The surface our binder covers is a mostly helical patch on RuvC, the crossover junction endodeoxyribonuclease of Coxiella burnetii. Valine, methionine and leucine side chains lie there among histidines and glutamines, with a tyrosine on a neighboring loop.

Here is the target: MDNPRRIIIGIDPGSRITGYGIIWSQGSKQGCIAFGQIKTDNDSLNFRLHQIERELRDLILIHRPHEAAIEQVFTFHNHQSALKLGQARGAALVATAACALSVAEYSARQIKQAVVGYGAATKAQVQHMVHLLLQLEKAPPADAADALAIALCHATSSRLSEKLMQAKGTLT

And here is our starting design, a minibinder of 63 residues: MEAEELDRRLDRLMGVDGPNITPDEFYRRALPYYRFFTGGHERAARRFARLALAEWRRRVLGE

The two are predicted to dock like this:
């Protein structure tokens, strides 16, 4: 049976640091293609958002992912942090749209469940599992590890959703 | 178990102890570390330990 290789970019947005992780997925197998951080240091928000959008677009053009995934935002510790996260998230979404990528969204619980096996997993457990699953030679920065986790979650969740759609289609 | 403690114990197991133990012994030593790390979540602990064993095989046994 032919299992097409999928390239997935996971994005962990942040105003000052945006994490990205790019993986391949084929059946139950997966590997890391790239990961890193987009670090912005301009005092002006509009230039920071422009940098996020431009650099993500460049990564998409270089690695040609088929799919993108991003974490849902439900945590509101204060309004200023939520606004800045939403603005950075918006810049990331614009970059995916500019490259005609569909974007799937996952809750923190979904990501933890998919990567570690239970929704109450700690960040440390998620990051350690990412290191093991992708056979990384060195520990990625936390934001990049979180972005890789989002990509891994998407690889698992979209495969299940695709199987359900195929089964549903055959019952007609 | 905290991430720093886990890293310390795994580094010892991979490096100092690793060349002198079998795959079965590696798993047997690693699994309790992951049980503490996962707070007793057995299925997660076993998955961690199996992946760590695969990493150990690559690094120490050249597999």
């Amino acid at each position: 049976m032919d299992n097409p290789r999928r390239i997935i970019i996971g994005i962990d947005p942040g105003s000052r640091i945006t994490g990205y992780g790019i993986i391949w997925s084929q059946g139950s197998k997966q590997g890391c293609i790239a990961f890193g951080q987009i670090k912005t240091d301009n005092d002006s928000l509009n230039f920071r958002l422009h940098q996020i959008e431009r650099e993500l677009r460049d990564l998409i053009l270089i690695h040609r992912p088929h799919e993108a995934a991003i974490e849902q935002v439900f945590t509101f510790h204060n309004h200023q942090s939520a606004l800045k996260l939403g603005q950075a998230r918006g810049a990331a979404l614009v970059a995916t749209a500019a490259c005609a990528l569909s974007v799937a969204e996952y809750s923190a619980r979904q990501i933890k469940q998919a990567v570690v096996g239970y929704g109450a997993a700690t960040k440390a457990q998620v990051q350690h599992m990412v290191h093991l699953l992708l056979q990384l030679e060195k520990a990625p920065p936390a934001d990049a590890a979180d972005a890789l986790a989002i990509a891994l979650c998407h690889a698992t969740s979209s495969r299940l959703s695709e199987k359900l759609m195929q089964a549903k289609g055959t019952l007609t | 178990m905290e991430a720093e403690e886990l890293d310390r114990r795994l580094d010892r197991l991979m490096g100092v102890d690793g060349p002198n133990i079998t795959p079965d012994e590696f798993y047997r030593r690693a699994l309790p570390y992951y049980r503490f790390f996962t707070g007793g979540h057995e299925r997660a602990a076993r998955r961690f330990a199996r992946l760590a064993l695969a990493e150990w095989r690559r690094r120490v046994l050249g597999e």

Every complex we discuss is a computed model, and every binding outcome is a prediction drawn from those models, with nothing measured.

From the binder's first helix, Leu6 rests on the target's His128. Its second helix brings in Tyr34 and Phe37, and its third lays Arg47, Phe48 and Leu51 around the target's Met129. Each round modifies the best design so far, which we call the reference, and is judged against it.

Round one is R47K. The binder's Arg47 lies against the target's Met129 and hydrogen-bonds to the backbone of its Val115. The change is predicted to weaken binding greatly. The variant has no reliable placement on the target, so we cannot read off new contacts. Lysine keeps the positive charge, which suggests that arginine's longer reach or its flat guanidinium group matters here.

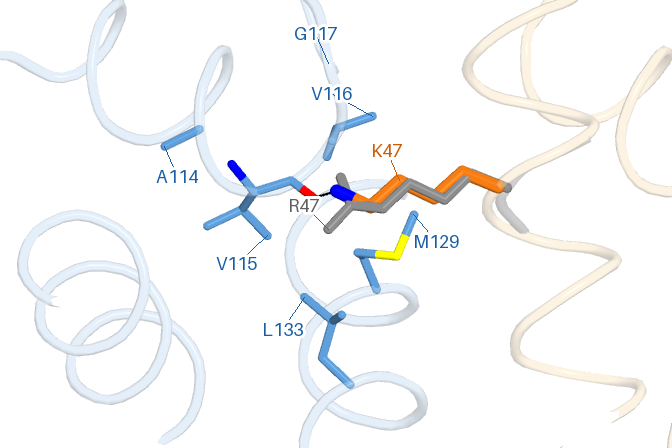
R47K near the target's Val115 and Met129, with the old side chain in gray, the new one in orange and target residues in blue. Only one of the repeated predictions is pictured each time, with dashes for its possible hydrogen bonds; a bond that most other predictions lack is treated as absent in the text.

Round two, R47F, puts an aromatic ring in place of that same arginine, beside the target's Val115 and Met129. Again the prediction is much weaker binding, with the binder's position left uncertain. Phenylalanine can pack against methionine, but its side chain cannot donate a hydrogen bond, and hydrophobic bulk appears to be a poor substitute.

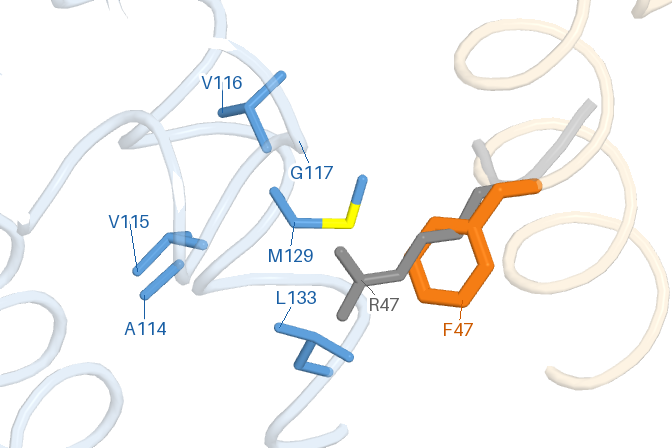
R47F laid onto the reference pose, beside the target's Val115 and Met129.

In round three we move to the first helix for L10N. The binder's Leu10 only grazes the target's His128. This change is predicted to weaken binding. Asn10 makes no lasting contact with the target, but there was little to lose. Perhaps leucine supports the binder's own fold, which polar asparagine, a poor helix former, would do less well.

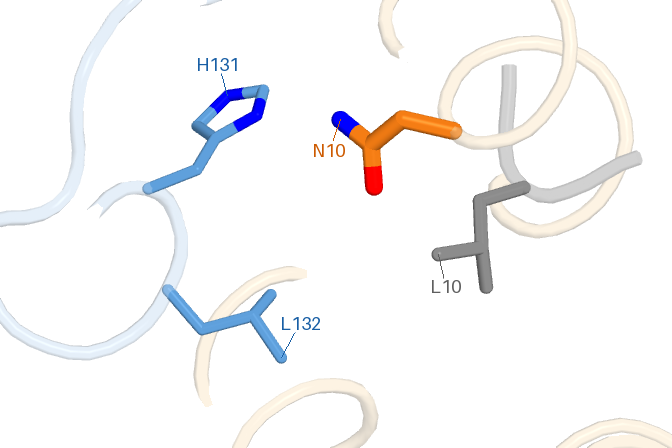
L10N with the reference binder laid onto the new pose, alongside the target's His131 and Leu132.

Round four pairs H41F with R47I. The binder's His41, in a loop, leans on the target's Tyr118, while Arg47 meets the target's Val115 and Met129. Together they are predicted to weaken binding sharply, and no dependable complex emerges. Isoleucine cannot supply arginine's hydrogen bond, though we cannot separate its effect from that of the loop change.

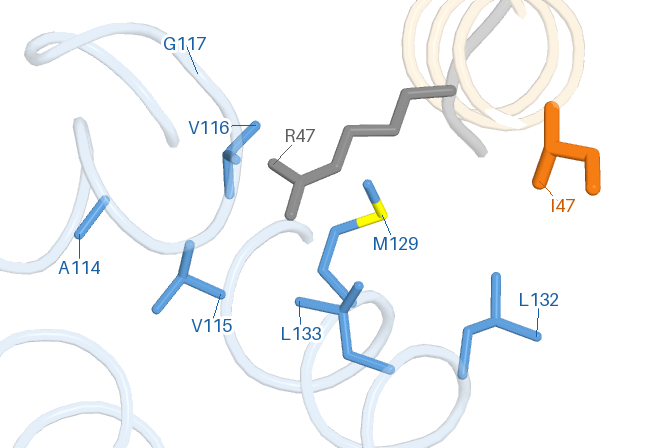
R47I among the target's Val115, Met129 and Leu133.

Round five, L10S, returns to the binder leucine that brushes the target's His128. Predicted binding weakens. Ser10 still brushes that histidine, but the binder's Leu6 no longer rests on it. As with asparagine, a small polar residue may leave the first helix less well supported.

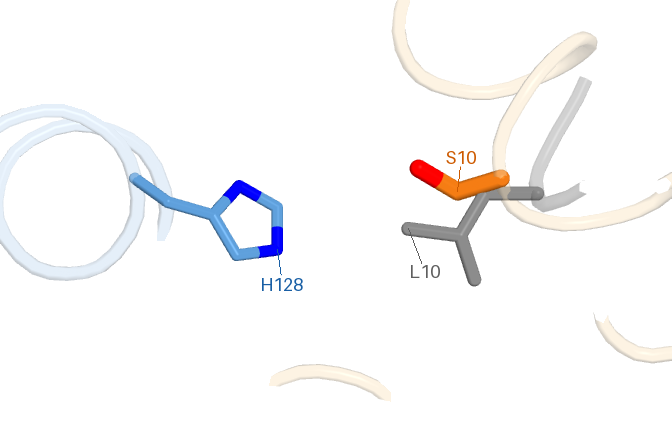
L10S and the target's His128.

Round six combines R47F and F48Y. Next to Arg47 and its hold on the target's Val115 and Met129, the binder's Phe48 nestles among the target's Val116, Gln125, His128, Met129 and Leu132. The pair is predicted to weaken binding severely, and the model cannot place the binder with confidence. Since R47F did much the same alone, we learn little about the tyrosine.

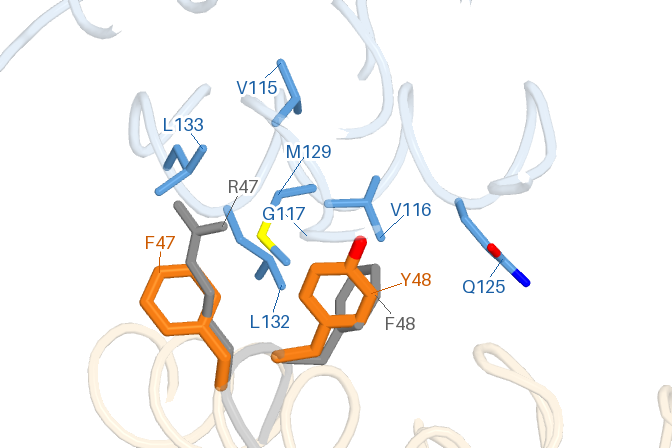
R47F and F48Y laid onto the reference pose, with the target's Val115, Gln125, Met129 and Leu132.

For round seven the change is T38L, in the second helix, where the binder's Thr38 lightly touches the target's Tyr118 and Gln125. We get a large predicted weakening of binding. There is no trustworthy pose to inspect, but one possibility is that the larger leucine has too little room.

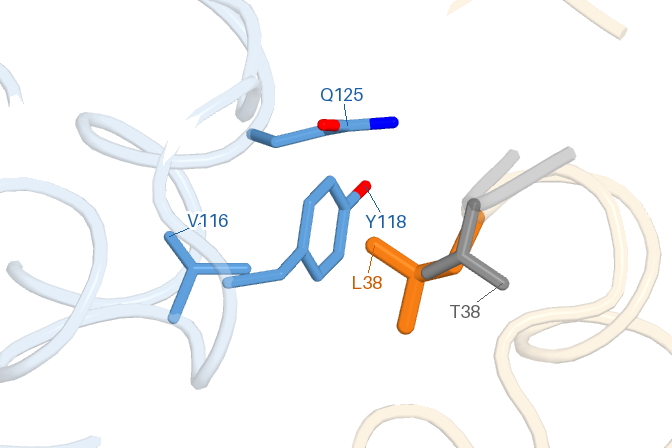
T38L near the target's Val116, Tyr118 and Gln125.

Round eight, still working from the starting design, is E55Q. Glu55, on the binder's third helix, has no consistent contact with the target. The change is predicted to strengthen binding, and it enters the reference. Gln55 skims the target's His131, Leu132 and Leu136, and the binder's Arg59 gains a hydrogen bond to the backbone of that Leu136. A neutral amide is probably easier than a charged carboxylate to bring up against these leucines.

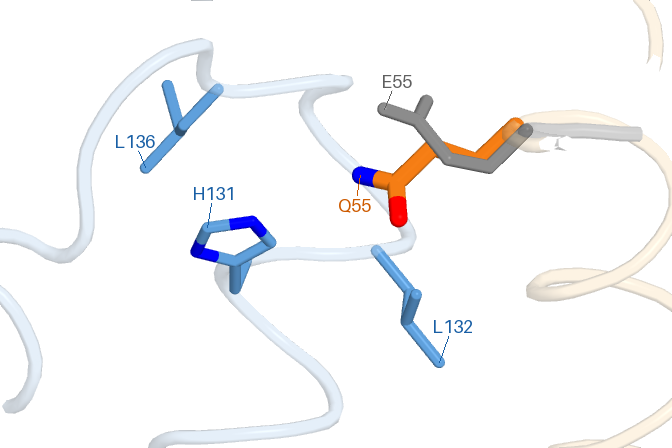
E55Q beside the target's His131, Leu132 and Leu136.

Round nine is F48M, replacing the binder ring that sits among the target's Val116, Gln125, His128, Met129 and Leu132. Binding is predicted to strengthen, so we carry Met48 forward with Gln55. The methionine lies against a smaller patch of the target: Gln125, Met129 and Leu132. The contacts alone do not explain the gain, although a flexible chain may fit with less strain than a rigid ring.

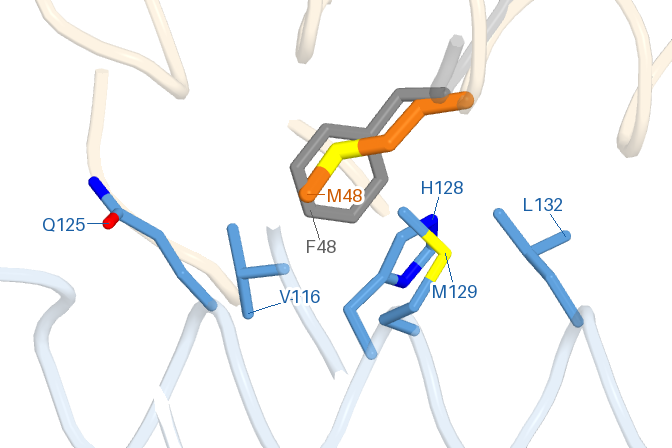
F48M with the target's Val116, Gln125, His128, Met129 and Leu132.

Round ten brings Y34S and Q55Y. The binder's Tyr34 both presses against the target's His128 and hydrogen-bonds to it, while Gln55 skims the target's His131, Leu132 and Leu136. This combination is predicted to weaken binding greatly, leaving no convincing arrangement of the two proteins. Serine is probably too short to do the tyrosine's job, but the new ring at position 55 could also be responsible.

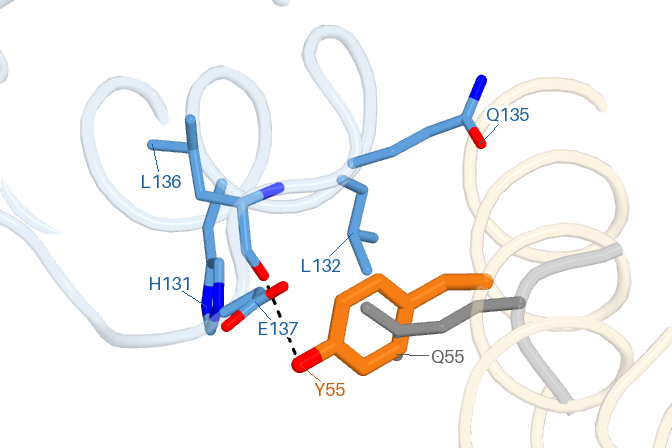
Q55Y near the target's His131, Leu132 and Leu136.

In round eleven we have F37W. The binder's Phe37 covers the target's Ala124, Gln125 and His128, and its backbone hydrogen-bonds to that glutamine. The prediction is weaker binding. Trp37 keeps all those contacts, and the binder's Thr38 now settles on the target's Tyr118. However, Leu6 comes away from the target's His128, and Met48 from the target's Leu132. The larger ring seems to be accommodated at the expense of packing elsewhere.

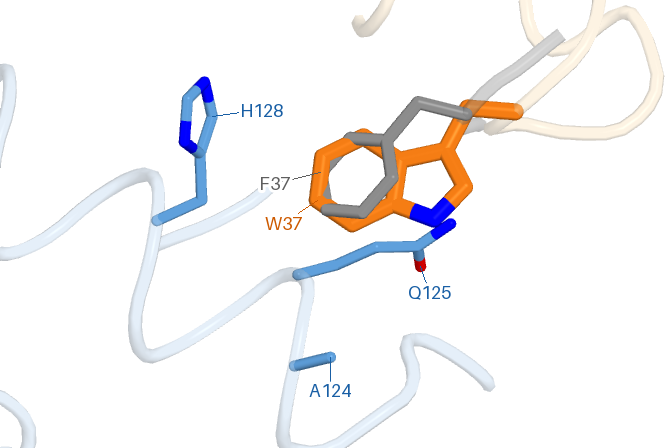
F37W with the target's Ala124, Gln125 and His128.

Round twelve joins A3L to R47K. Ala3, in the binder's first helix, just reaches the target's Ala124. In the current reference, Arg47 rests on the target's Met129 without a steady hydrogen bond. These changes are predicted to weaken binding by a wide margin. Leu3 meets a different stretch of the target, His131 and Leu136 through Ala139, and Lys47 stays on Met129. The binder's Gln55 gains a hydrogen bond to the target's His131, while Leu6 leaves His128. So added contacts need not improve a prediction. R47K was costly alone and may be costly here too.

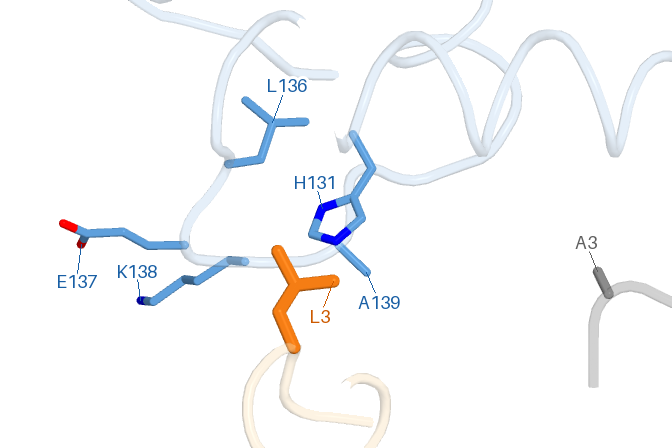
A3L with the reference binder laid onto the new pose, showing the target's His131 and Leu136 through Ala139.

Round thirteen, R47P, again replaces the binder arginine that rests on the target's Met129. Predicted binding weakens steeply. The binder shifts, putting Pro47 on the target's Gly117. Its Met14, Arg43 and Met48 find the target's Leu132, Tyr118 and Val116, respectively, but Met48 and Leu51 let go of Leu132, and Phe37 loses its backbone hydrogen bond. Proline lacks the amide hydrogen that a helix relies on, so it may distort the third helix as well as removing arginine's reach.

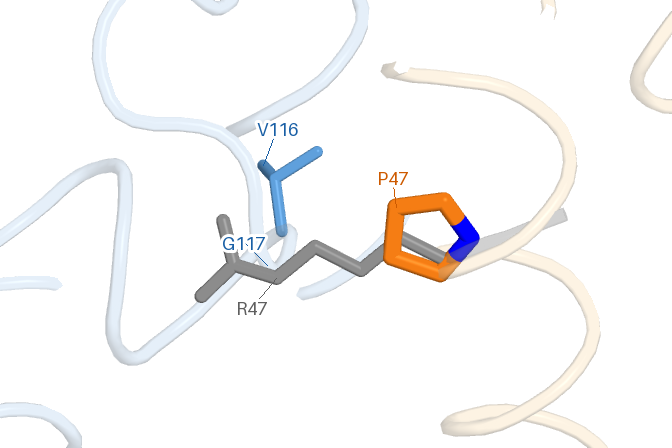
R47P with the reference binder laid onto the new pose, next to the target's Val116 and Gly117.

Round fourteen makes two changes in the binder's third helix, A52L and W56Y. Ala52 has only a glancing contact with the target's Leu132, and Trp56 has no regular partner on the target. The pair is predicted to strengthen binding, and both join the reference. Leu52 now packs against Leu132, while Tyr56 remains unengaged. The binder's Leu51 and Arg58 give up packing on the target's Met129 and Gln135, respectively. Better hydrophobic cover for Leu132 is a plausible reason for the gain, but neither change is tested alone.

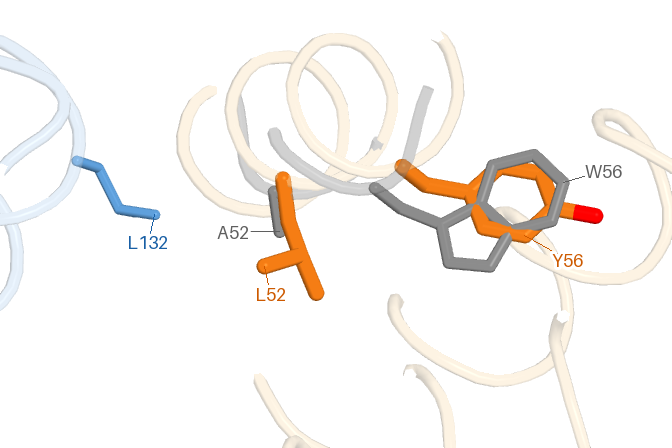
A52L and W56Y with the target's Leu132.

Round fifteen is L51K, at a binder leucine lying across the target's Leu132 and Leu133. It is predicted to weaken binding drastically. Lys51 still touches both leucines, but the binder's Met48 loses the target's Met129. Lysine's carbon chain can imitate some of the packing, yet its charge is probably expensive to hold in such oily surroundings.

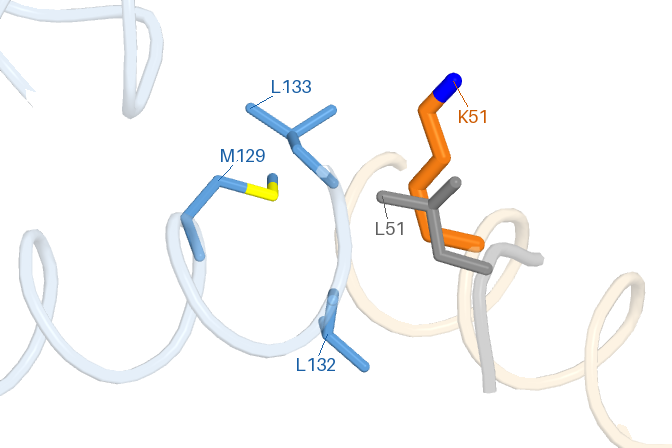
L51K beside the target's Met129, Leu132 and Leu133.

Round sixteen combines N20D, in a binder loop, with F36E, in the second helix. Neither original residue keeps up any contact with the target. Predicted binding is essentially unchanged, and the reference stands. The new acidic residues do not engage the target either, which probably explains why they are tolerated.

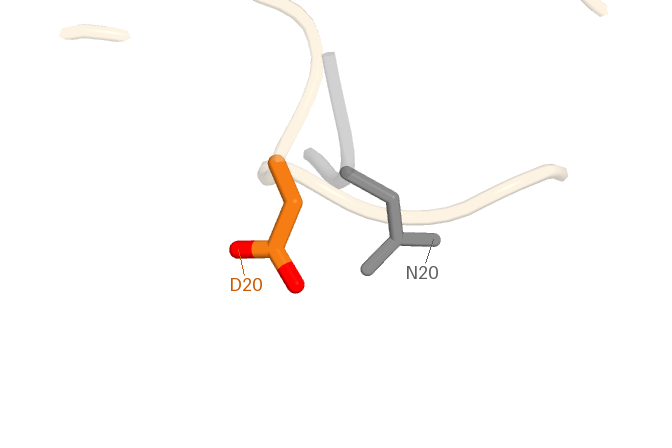
N20D, with no target residue near enough to draw.

Round seventeen is D7H, in the first helix, where the binder's Asp7 grazes the target's His128. Binding is predicted to stay about the same, so we keep the aspartate. His7 makes the same faint contact, suggesting that little depends on the negative charge here.

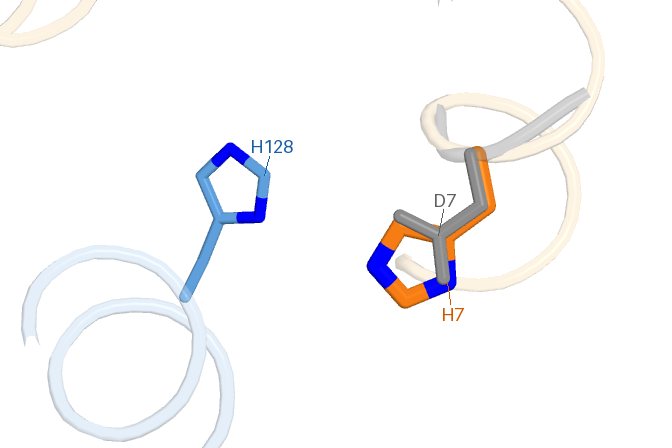
D7H and the target's His128.

Our best design therefore carries F48M, A52L, E55Q and W56Y, which together are predicted to strengthen binding greatly over the start, with a confidently modeled interface.

Here is its sequence: MEAEELDRRLDRLMGVDGPNITPDEFYRRALPYYRFFTGGHERAARRMARLLLAQYRRRVLGE

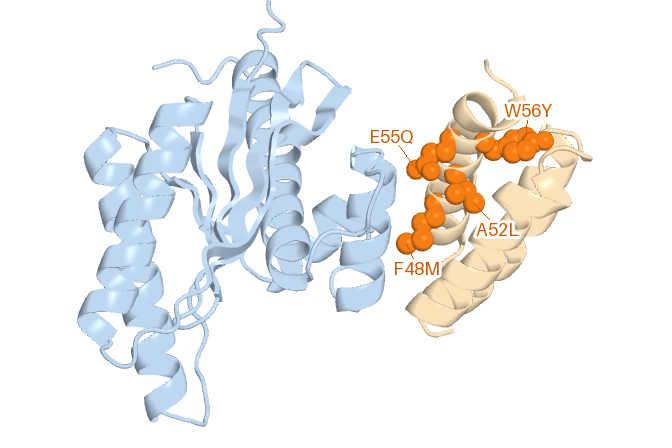
The whole final complex, with the target in pale blue, the binder in pale orange and the side chains that differ from the start as orange spheres.

So what does this target want from a binder? Around the target's His128, the predictions favor keeping the binder's Leu6, a hydrogen-bonding Tyr34, and Phe37 in preference to the bulkier tryptophan. The binder's His41 and Ala44 cover the target's Tyr118. At binder position 47 they favor arginine, which in the final model lies on the target's Met129 and reaches the backbone of Val115. Every variant without it, even with lysine, is predicted to bind far more weakly.

Over the target's Met129, Leu132 and Leu133, the predictions favor aliphatic side chains from the binder's third helix: a flexible Met48, Leu51, and Leu52, which arrives together with Tyr56. At the rim they prefer neutral glutamine to glutamate at position 55, and the binder's Arg58 ends up hydrogen-bonded to the target's Gln135. They argue against lysine at binder position 51, leucine in place of Thr38, and small polar replacements for Leu10, even though those last two positions hardly touch the target.